Side-chain substitutions in an antibody Fv directed at RsfS

The site on RsfS, a ribosomal silencing factor from Gammaproteobacteria, mixes exposed aliphatic and aromatic side chains with acidic ones. A binder has to cover the nonpolar surface without stripping water from carboxylates it cannot pair. All binding outcomes here are predictions drawn from modeled target–binder complexes, and neither they nor the structures are measured.

Target sequence: MQIDALKTLVIEALEDVKANDITMLDVSRLTSVTDWMVVASGTSSRHISALANSVITAAKENGVPPLGVEGENGADWVLVDLGDLVVHLMLPQTRELYDLERLWADLPTDSTDVGAGECAEDGAEEVGEEVKA

Starting Fv: VH: QVQLVQSGAEVKKPGASVKVSCKASGYSFTYSFFHWVRQAPGQGLEWMGRIYIYLGNIKYAPRLQDRVTMTRDTSTSTVYMELSSLRSEDTAVYYCARLPLPQPKLEYWGQGTTVTVSS VL: DVVMTQSPLSLPVTLGQPASISCKSSQSVLLSGGMNALNWFQQRPGQSPRRLIYEASKRDSGVPDRFSGSGSGTDFTLKISRVEAEDVGVYYCMQILHIPETFGQGTRLEIK

Predicted structure:
Amino acid sequence: MQIDALKTLVIEALEDVKANDITMLDVSRLTSVTDWMVVASGTSSRHISALANSVITAAKENGVPPLGVEGENGADWVLVDLGDLVVHLMLPQTRELYDLERLWADLPTDSTDVGAGECAEDGAEEVGEEVKA
Amino acid sequence: QVQLVQSGAEVKKPGASVKVSCKASGYSFTYSFFHWVRQAPGQGLEWMGRIYIYLGNIKYAPRLQDRVTMTRDTSTSTVYMELSSLRSEDTAVYYCARLPLPQPKLEYWGQGTTVTVSS
Amino acid sequence: DVVMTQSPLSLPVTLGQPASISCKSSQSVLLSGGMNALNWFQQRPGQSPRRLIYEASKRDSGVPDRFSGSGSGTDFTLKISRVEAEDVGVYYCMQILHIPETFGQGTRLEIK
């Protein structure tokens, strides 16, 4: 399946089950594992399971069986690996804690100051993720 | 069965570097966070940093970031931690750990690697 | 750095009696969605650490139900309803919200 068709398929499967805050990111410049990452939220672990099942079912019906699924029923974080596209389904607070989206926009403009550990703590929440990988 | 196997004990002089390996087997490597945690003799635990294998992004403990480097090799399912400019206070057991992400109920620790820094 | 303060640091307990360990964080570890980014670990003598509790109150798989965690924000408690001989070791709380992630000093649990 062409990547643009796969992206559309996943977005539609998520929207069908009312996913929140769907974000699609080109990660091909960050990793060789996959080209696209989709992050979306569910309101509960049950909602996340329904979102995962919707994506898995749509992908299978279109000839793209998942390469892997991580996370169990009742999990706060489920991952569906479709090869060229990986879907992360998370509760909002789990998404806040790990903040995968910020990794691409995680460019503290002055990395030397960030590299000294000033983003480490203090309740400034996710600002501390300005440290370069 | 998932297993994290670390490299053997090291004895180093002040000013040297050490590189500890942590090889994962029996589980998916790619979608995992790996942490490094150390424990000086008779002391508590100190978090050194974490790496997300999938994206290659790292968070270092700021106090160590000038001396620590974490890397990964997906072809061998191995993570590495290198600590440079060693001091006697770096004498510790160094643990690698897979803390439960994205499967929060699966936690695995390596056996630990003793690093001794002495003149 | 977020300082995690445990008390007591030494906890002798009679077999079969309850034990309680306090952990206080210098900053809140409560996420905007209501999750507490706080874990509890056990380290038995000569062993690697083992997680017991995640999200302040959820037991890991295979952890006996005599272990329970509670608290929110900055104040947390680990309880053991009936201490058994196998519970000997050092217990650590850990916050994972703020960088660096930090442990408490540890509480040594011993059987009197």

Numbering is sequential along each chain, and binder residues are marked VH or VL. Initially, VH Phe33 and Leu101 rest against target Trp77 and Tyr98, VH Tyr54 meets the target loop around Thr31, and CDR-L1 lies along the target helix bearing Gln93 and Leu97. Each mutant is made from and compared with the working design, the highest-ranking sequence so far.

Mutant 1. VH Asn57→Asp/Glu107→Ile is expected to help and becomes the working design. In CDR-H2, residue 57 touches target Leu103 as either amide or acid, while residue 107 in CDR-H3 has no stable target contact in either form. The Fv shifts, bringing VH Pro102 against target Gly71 and separating VH Leu101 from target Tyr98. These contacts do not explain the gain, and neither substitution can be credited alone.

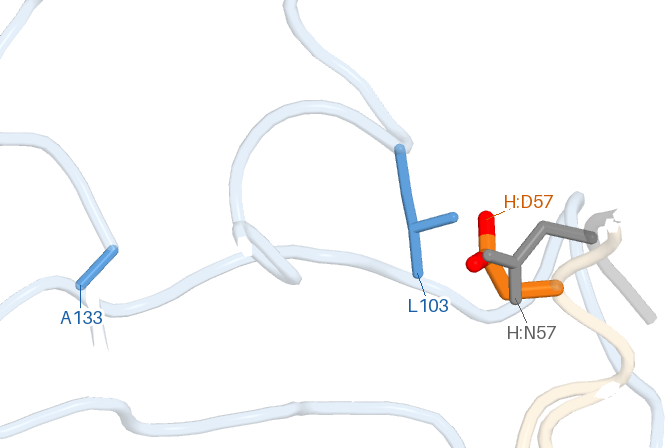
VH Asn57→Asp is shown with target Leu103 and Ala133, with the old side chain gray, the new one orange and target residues blue. Each close-up shows one of several predicted models, with close polar atoms joined by dashes; the text counts only contacts that most of the models share.

Mutant 2. VH Tyr52→Leu ranks higher and is carried forward. The CDR-H2 tyrosine lies against target Leu100, which the leucine only grazes. In the adjusted pose, VH Thr30 reaches target Val33, VH Tyr31 reaches target Val86, and VH Tyr54 exchanges its Val86 contact for a hydrogen bond to target His88. The smaller side chain may let its neighbors seat better.

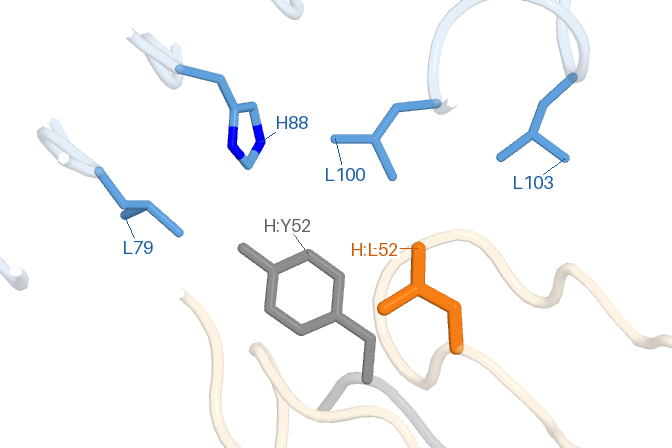
VH Tyr52→Leu is shown with target Leu79, His88, Leu100 and Leu103.

Mutant 3. VH Leu55→Phe/Asp57→Trp is computed to be strongly unfavorable. The phenylalanine keeps the leucine's contacts with target Val27, Met37 and Leu103 and adds Thr31, while the tryptophan keeps target Leu103 and adds Tyr98. However, the Fv moves, and VL Gly34 and Met35 lose their backbone hydrogen bonds to target Gln93. Added bulk in CDR-H2 may disturb the fit elsewhere.

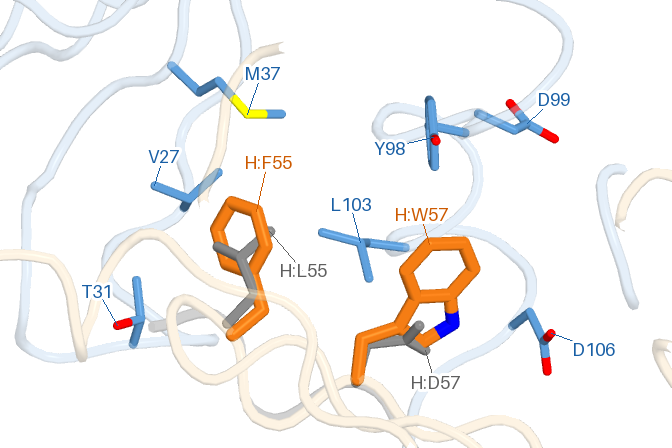
VH Leu55→Phe/Asp57→Trp is shown with target residues including Val27, Thr31, Met37, Tyr98 and Leu103.

Mutant 4. VH Gln103→Trp ranks lower. The CDR-H3 glutamine brushes target Trp77 and Tyr98, whereas the indole finds no lasting partner. The CDR-L1 backbone bonds to target Gln93 disappear, as does the salt bridge from VL Lys58 to target Asp76. A large ring apparently fits poorly here despite the aromatic surroundings.

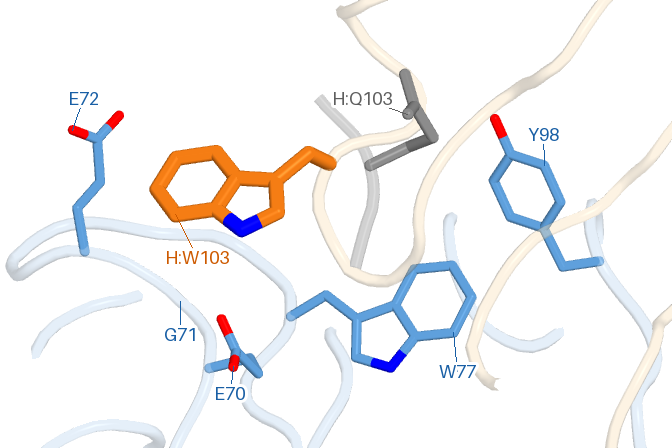
VH Gln103→Trp is shown with target Glu70, Gly71, Glu72, Trp77 and Tyr98.

Mutant 5. The pair VL Gly33→Ser/Glu55→Asp is expected to hurt. Serine in CDR-L1 makes fuller contact with target Gln93 than glycine does, and the shorter acid in CDR-L2 withdraws from the like charge of target Asp76. Both changes look reasonable locally, but the pose moves and the backbone bonds to target Gln93 are lost, which may outweigh them.

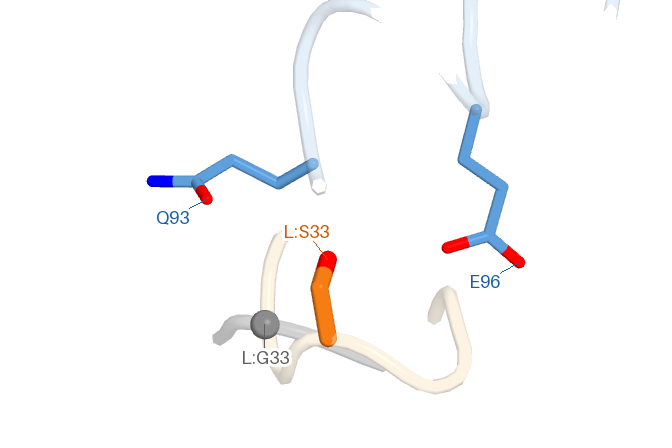
VL Gly33→Ser is shown with target Gln93 and Glu96.

Mutant 6. With VH Asp57→Leu/Gln103→Phe, the Fv ranks lower. Leucine retains the contact with target Leu103, and phenylalanine sits more firmly than glutamine against target Trp77 and Tyr98. Meanwhile VH Leu55 leaves target Leu103, and CDR-L1 loses its backbone bonds to target Gln93. The added nonpolar contact seems not to repay the rearrangement, although the substitutions' effects cannot be separated.

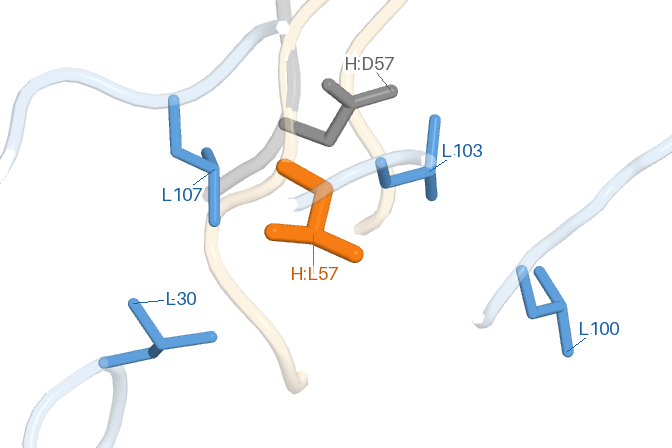
VH Asp57→Leu is shown with target Leu30, Leu100, Leu103 and Leu107.

Mutant 7. VH Tyr31→Met leaves the ranking essentially unchanged, and the working design keeps tyrosine. The CDR-H1 ring covers the target strand residues Leu79, Asp81 and Val86, which methionine touches only lightly. A flexible nonpolar side chain appears to be an adequate substitute on this patch.

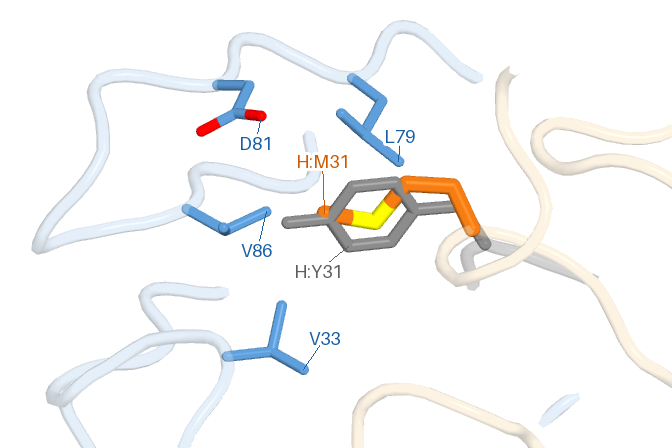
VH Tyr31→Met is shown with target Val33, Leu79, Asp81 and Val86.

Mutant 8. VH Tyr54→Ala is expected to hurt severely. The backbone hydrogen bond to target Thr31 survives, but removing the phenol eliminates contact with target Val33 and Thr34 and the hydrogen bond to His88. As the Fv shifts, the salt bridge from VH Lys105 to target Glu70 and the backbone bonds to target Gln93 also break. This CDR-H2 side chain probably helps position the whole binder.

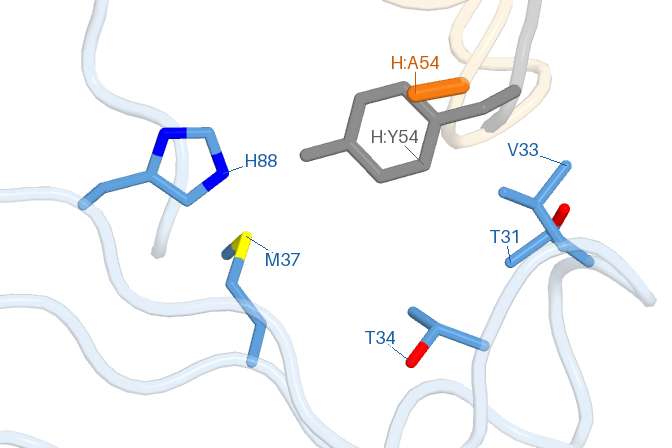
VH Tyr54→Ala is shown with target Thr31, Val33, Thr34, Met37 and His88.

Mutant 9. At the same position, VH Tyr54→Asp is computed to be unfavorable. Aspartate preserves the backbone bond to target Thr31 and still touches Val33, but does not engage Thr34 or His88. VL also loses its backbone bonds to target Gln93 and its salt bridge to Asp76. The remaining contact with target Val33 may explain why the penalty is smaller than for alanine.

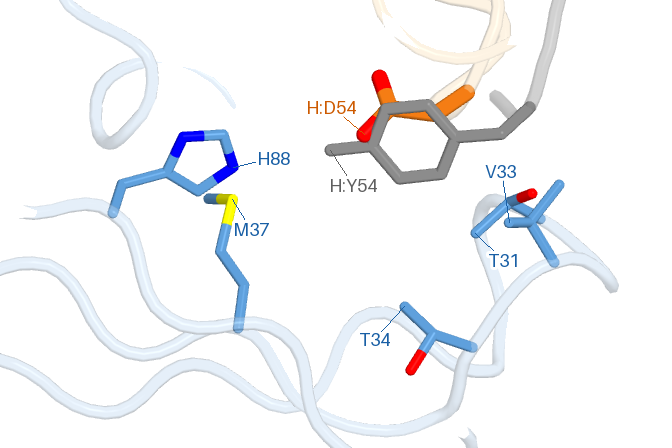
VH Tyr54→Asp is shown with target Thr31, Val33, Thr34, Met37 and His88.

Mutant 10. VH Tyr54→Leu/VL Gly34→Asp ranks lower. Leucine likewise keeps target Thr31 and Val33 while giving up Thr34 and His88. The new CDR-L1 aspartate makes no steady contact, and the backbone bonds to target Gln93 are lost. Either substitution could be responsible, but the series at VH 54 suggests that the site favors tyrosine's combination of a long ring and a hydroxyl.

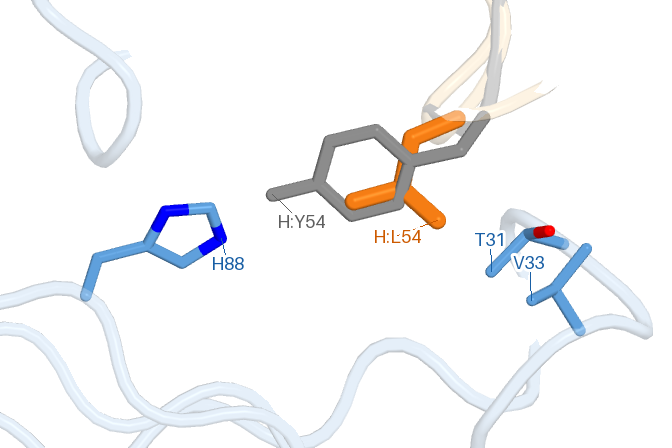
VH Tyr54→Leu is shown with target Thr31, Val33 and His88, with the old binder superimposed on the new pose.

Mutant 11. VH Lys59→Asn/VL Gly33→His is computed to be favorable, and both substitutions enter the working design. Where glycine only skims target Gln93, histidine lies against Pro92 and Gln93 and hydrogen-bonds to the latter, perhaps compensating for the backbone bonds that VL Gly34 and Met35 again lose. In CDR-H2, a lysine with no stable partner gives way to an asparagine in light contact with target Arg102, and VH Asp57 gains a salt bridge to that arginine. Removing a nearby positive charge plausibly allows this pairing, although neither substitution is tested alone.

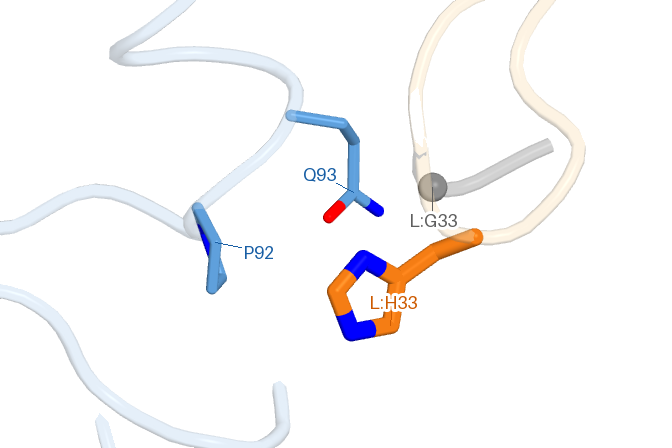
VL Gly33→His is shown with target Pro92 and Gln93.

Mutant 12. VH Tyr31→Asn/VL Leu97→Lys ranks far lower. Of the tyrosine's contacts with target Val33, Leu79 and Val86, asparagine keeps only Leu79. In CDR-L3, lysine loses the leucine's marginal contact with target Leu97. The shifted Fv also places VH Arg50 near the like-charged target Arg102 and breaks the salt bridge to target Glu70. Since methionine is tolerated at VH 31, a short polar residue may cover this patch poorly, but the lysine could also contribute.

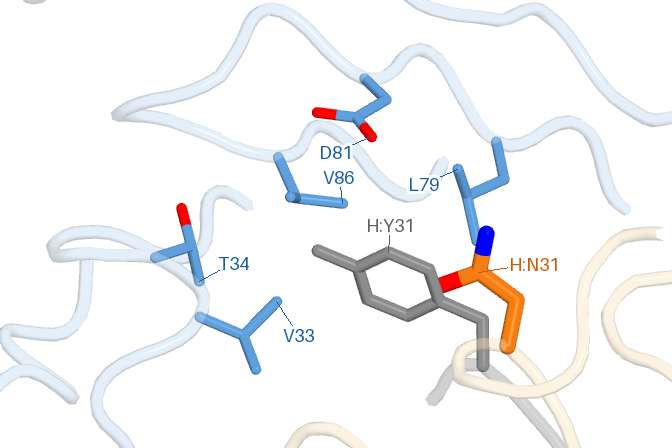
VH Tyr31→Asn is shown with target Val33, Thr34, Leu79, Asp81 and Val86.

Mutant 13. VH Ile58→Leu is computed to be roughly neutral and is not retained. A glancing contact between this CDR-H2 residue and target Arg102 becomes a backbone hydrogen bond, and VH Phe33 gains contact with target Leu100. The contacts do not show why these additions bring no advantage.

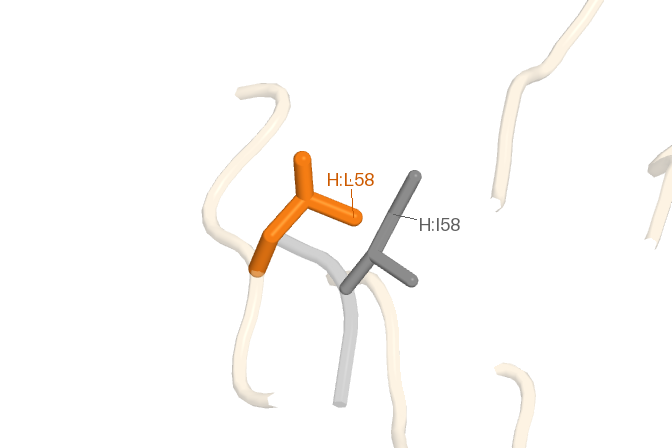
VH Ile58→Leu is shown with no target residue near enough to be drawn.

Mutant 14. In CDR-H3, VH Pro102→Val is expected to hurt. Valine keeps the proline's contacts with target Glu70 and Trp77 and adds Gly71. However, VH Gln103 leaves target Tyr98, VH Lys105 loses its salt bridge to target Glu70, and VH Tyr31 slips off target Val86. Proline's restricted backbone may hold the loop in a shape that serves its neighbors.

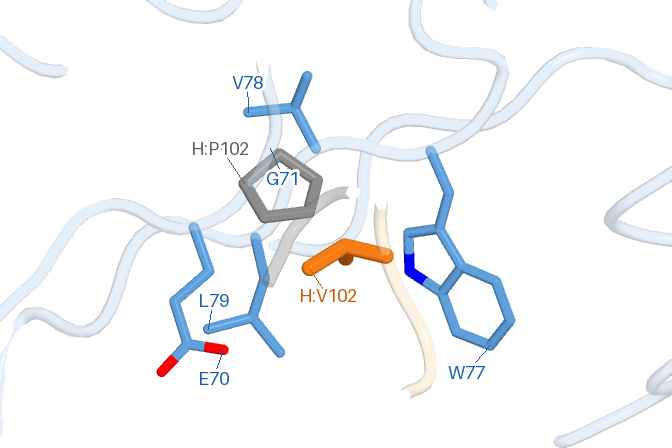
VH Pro102→Val is shown with target Glu70, Gly71, Trp77, Val78 and Leu79.

Mutant 15. VL Met35→Trp is computed to be highly unfavorable. Both side chains contact target Gln93 and Leu97, and the overall pose holds. Yet VL His33 loses its hydrogen bond to target Gln93, VL Ala37 leaves target Leu97, and VH Gln103 leaves target Tyr98. The rigid indole probably crowds a stretch of helix to which methionine can adapt.

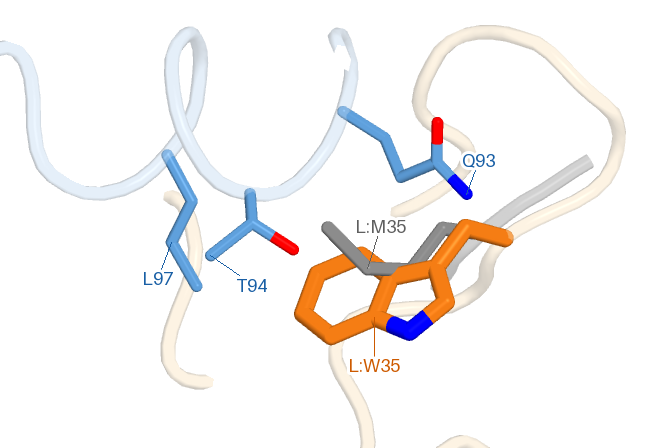
VL Met35→Trp is shown with target Gln93, Thr94 and Leu97.

The best design overall is mutant 11, which carries VH Tyr52→Leu/Asn57→Asp/Lys59→Asn/Glu107→Ile and VL Gly33→His. It ranks far higher than the starting Fv, and its interface is predicted with confidence.

Final Fv: VH: QVQLVQSGAEVKKPGASVKVSCKASGYSFTYSFFHWVRQAPGQGLEWMGRILIYLGDINYAPRLQDRVTMTRDTSTSTVYMELSSLRSEDTAVYYCARLPLPQPKLIYWGQGTTVTVSS VL: DVVMTQSPLSLPVTLGQPASISCKSSQSVLLSHGMNALNWFQQRPGQSPRRLIYEASKRDSGVPDRFSGSGSGTDFTLKISRVEAEDVGVYYCMQILHIPETFGQGTRLEIK

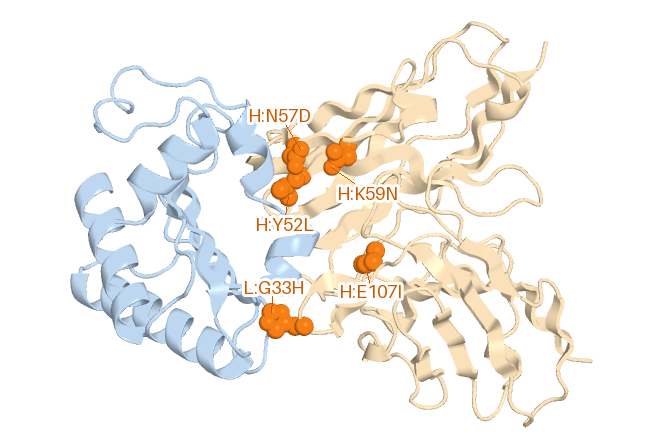
The final complex is shown with the target pale blue, the binder pale orange and the side chains that differ from the start as orange spheres.

The predictions favor tyrosine at VH 54, covering target Val33 and hydrogen-bonding to His88. They also favor a sizable, largely nonpolar residue at VH 31 over target Leu79 and Val86, and leucine over tyrosine at VH 52. In CDR-H3, the preferred arrangement has VH Pro102 against target Trp77, VH Gln103 against target Tyr98 and VH Lys105 paired with target Glu70. Along the target helix, flexible methionine suits VL 35. Support for VL His33 beside target Gln93, and for VH Asp57 with a neutral VH 59 beside target Arg102, comes only from paired substitutions.

The predictions disfavor shortening VH Tyr54, replacing VH Pro102 with valine, and placing large aromatics at VH 103, at VL 35, or at VH 55 and 57 together. On this surface, extra local contact is generally not expected to help when it displaces hydrogen bonds or salt bridges without replacing them.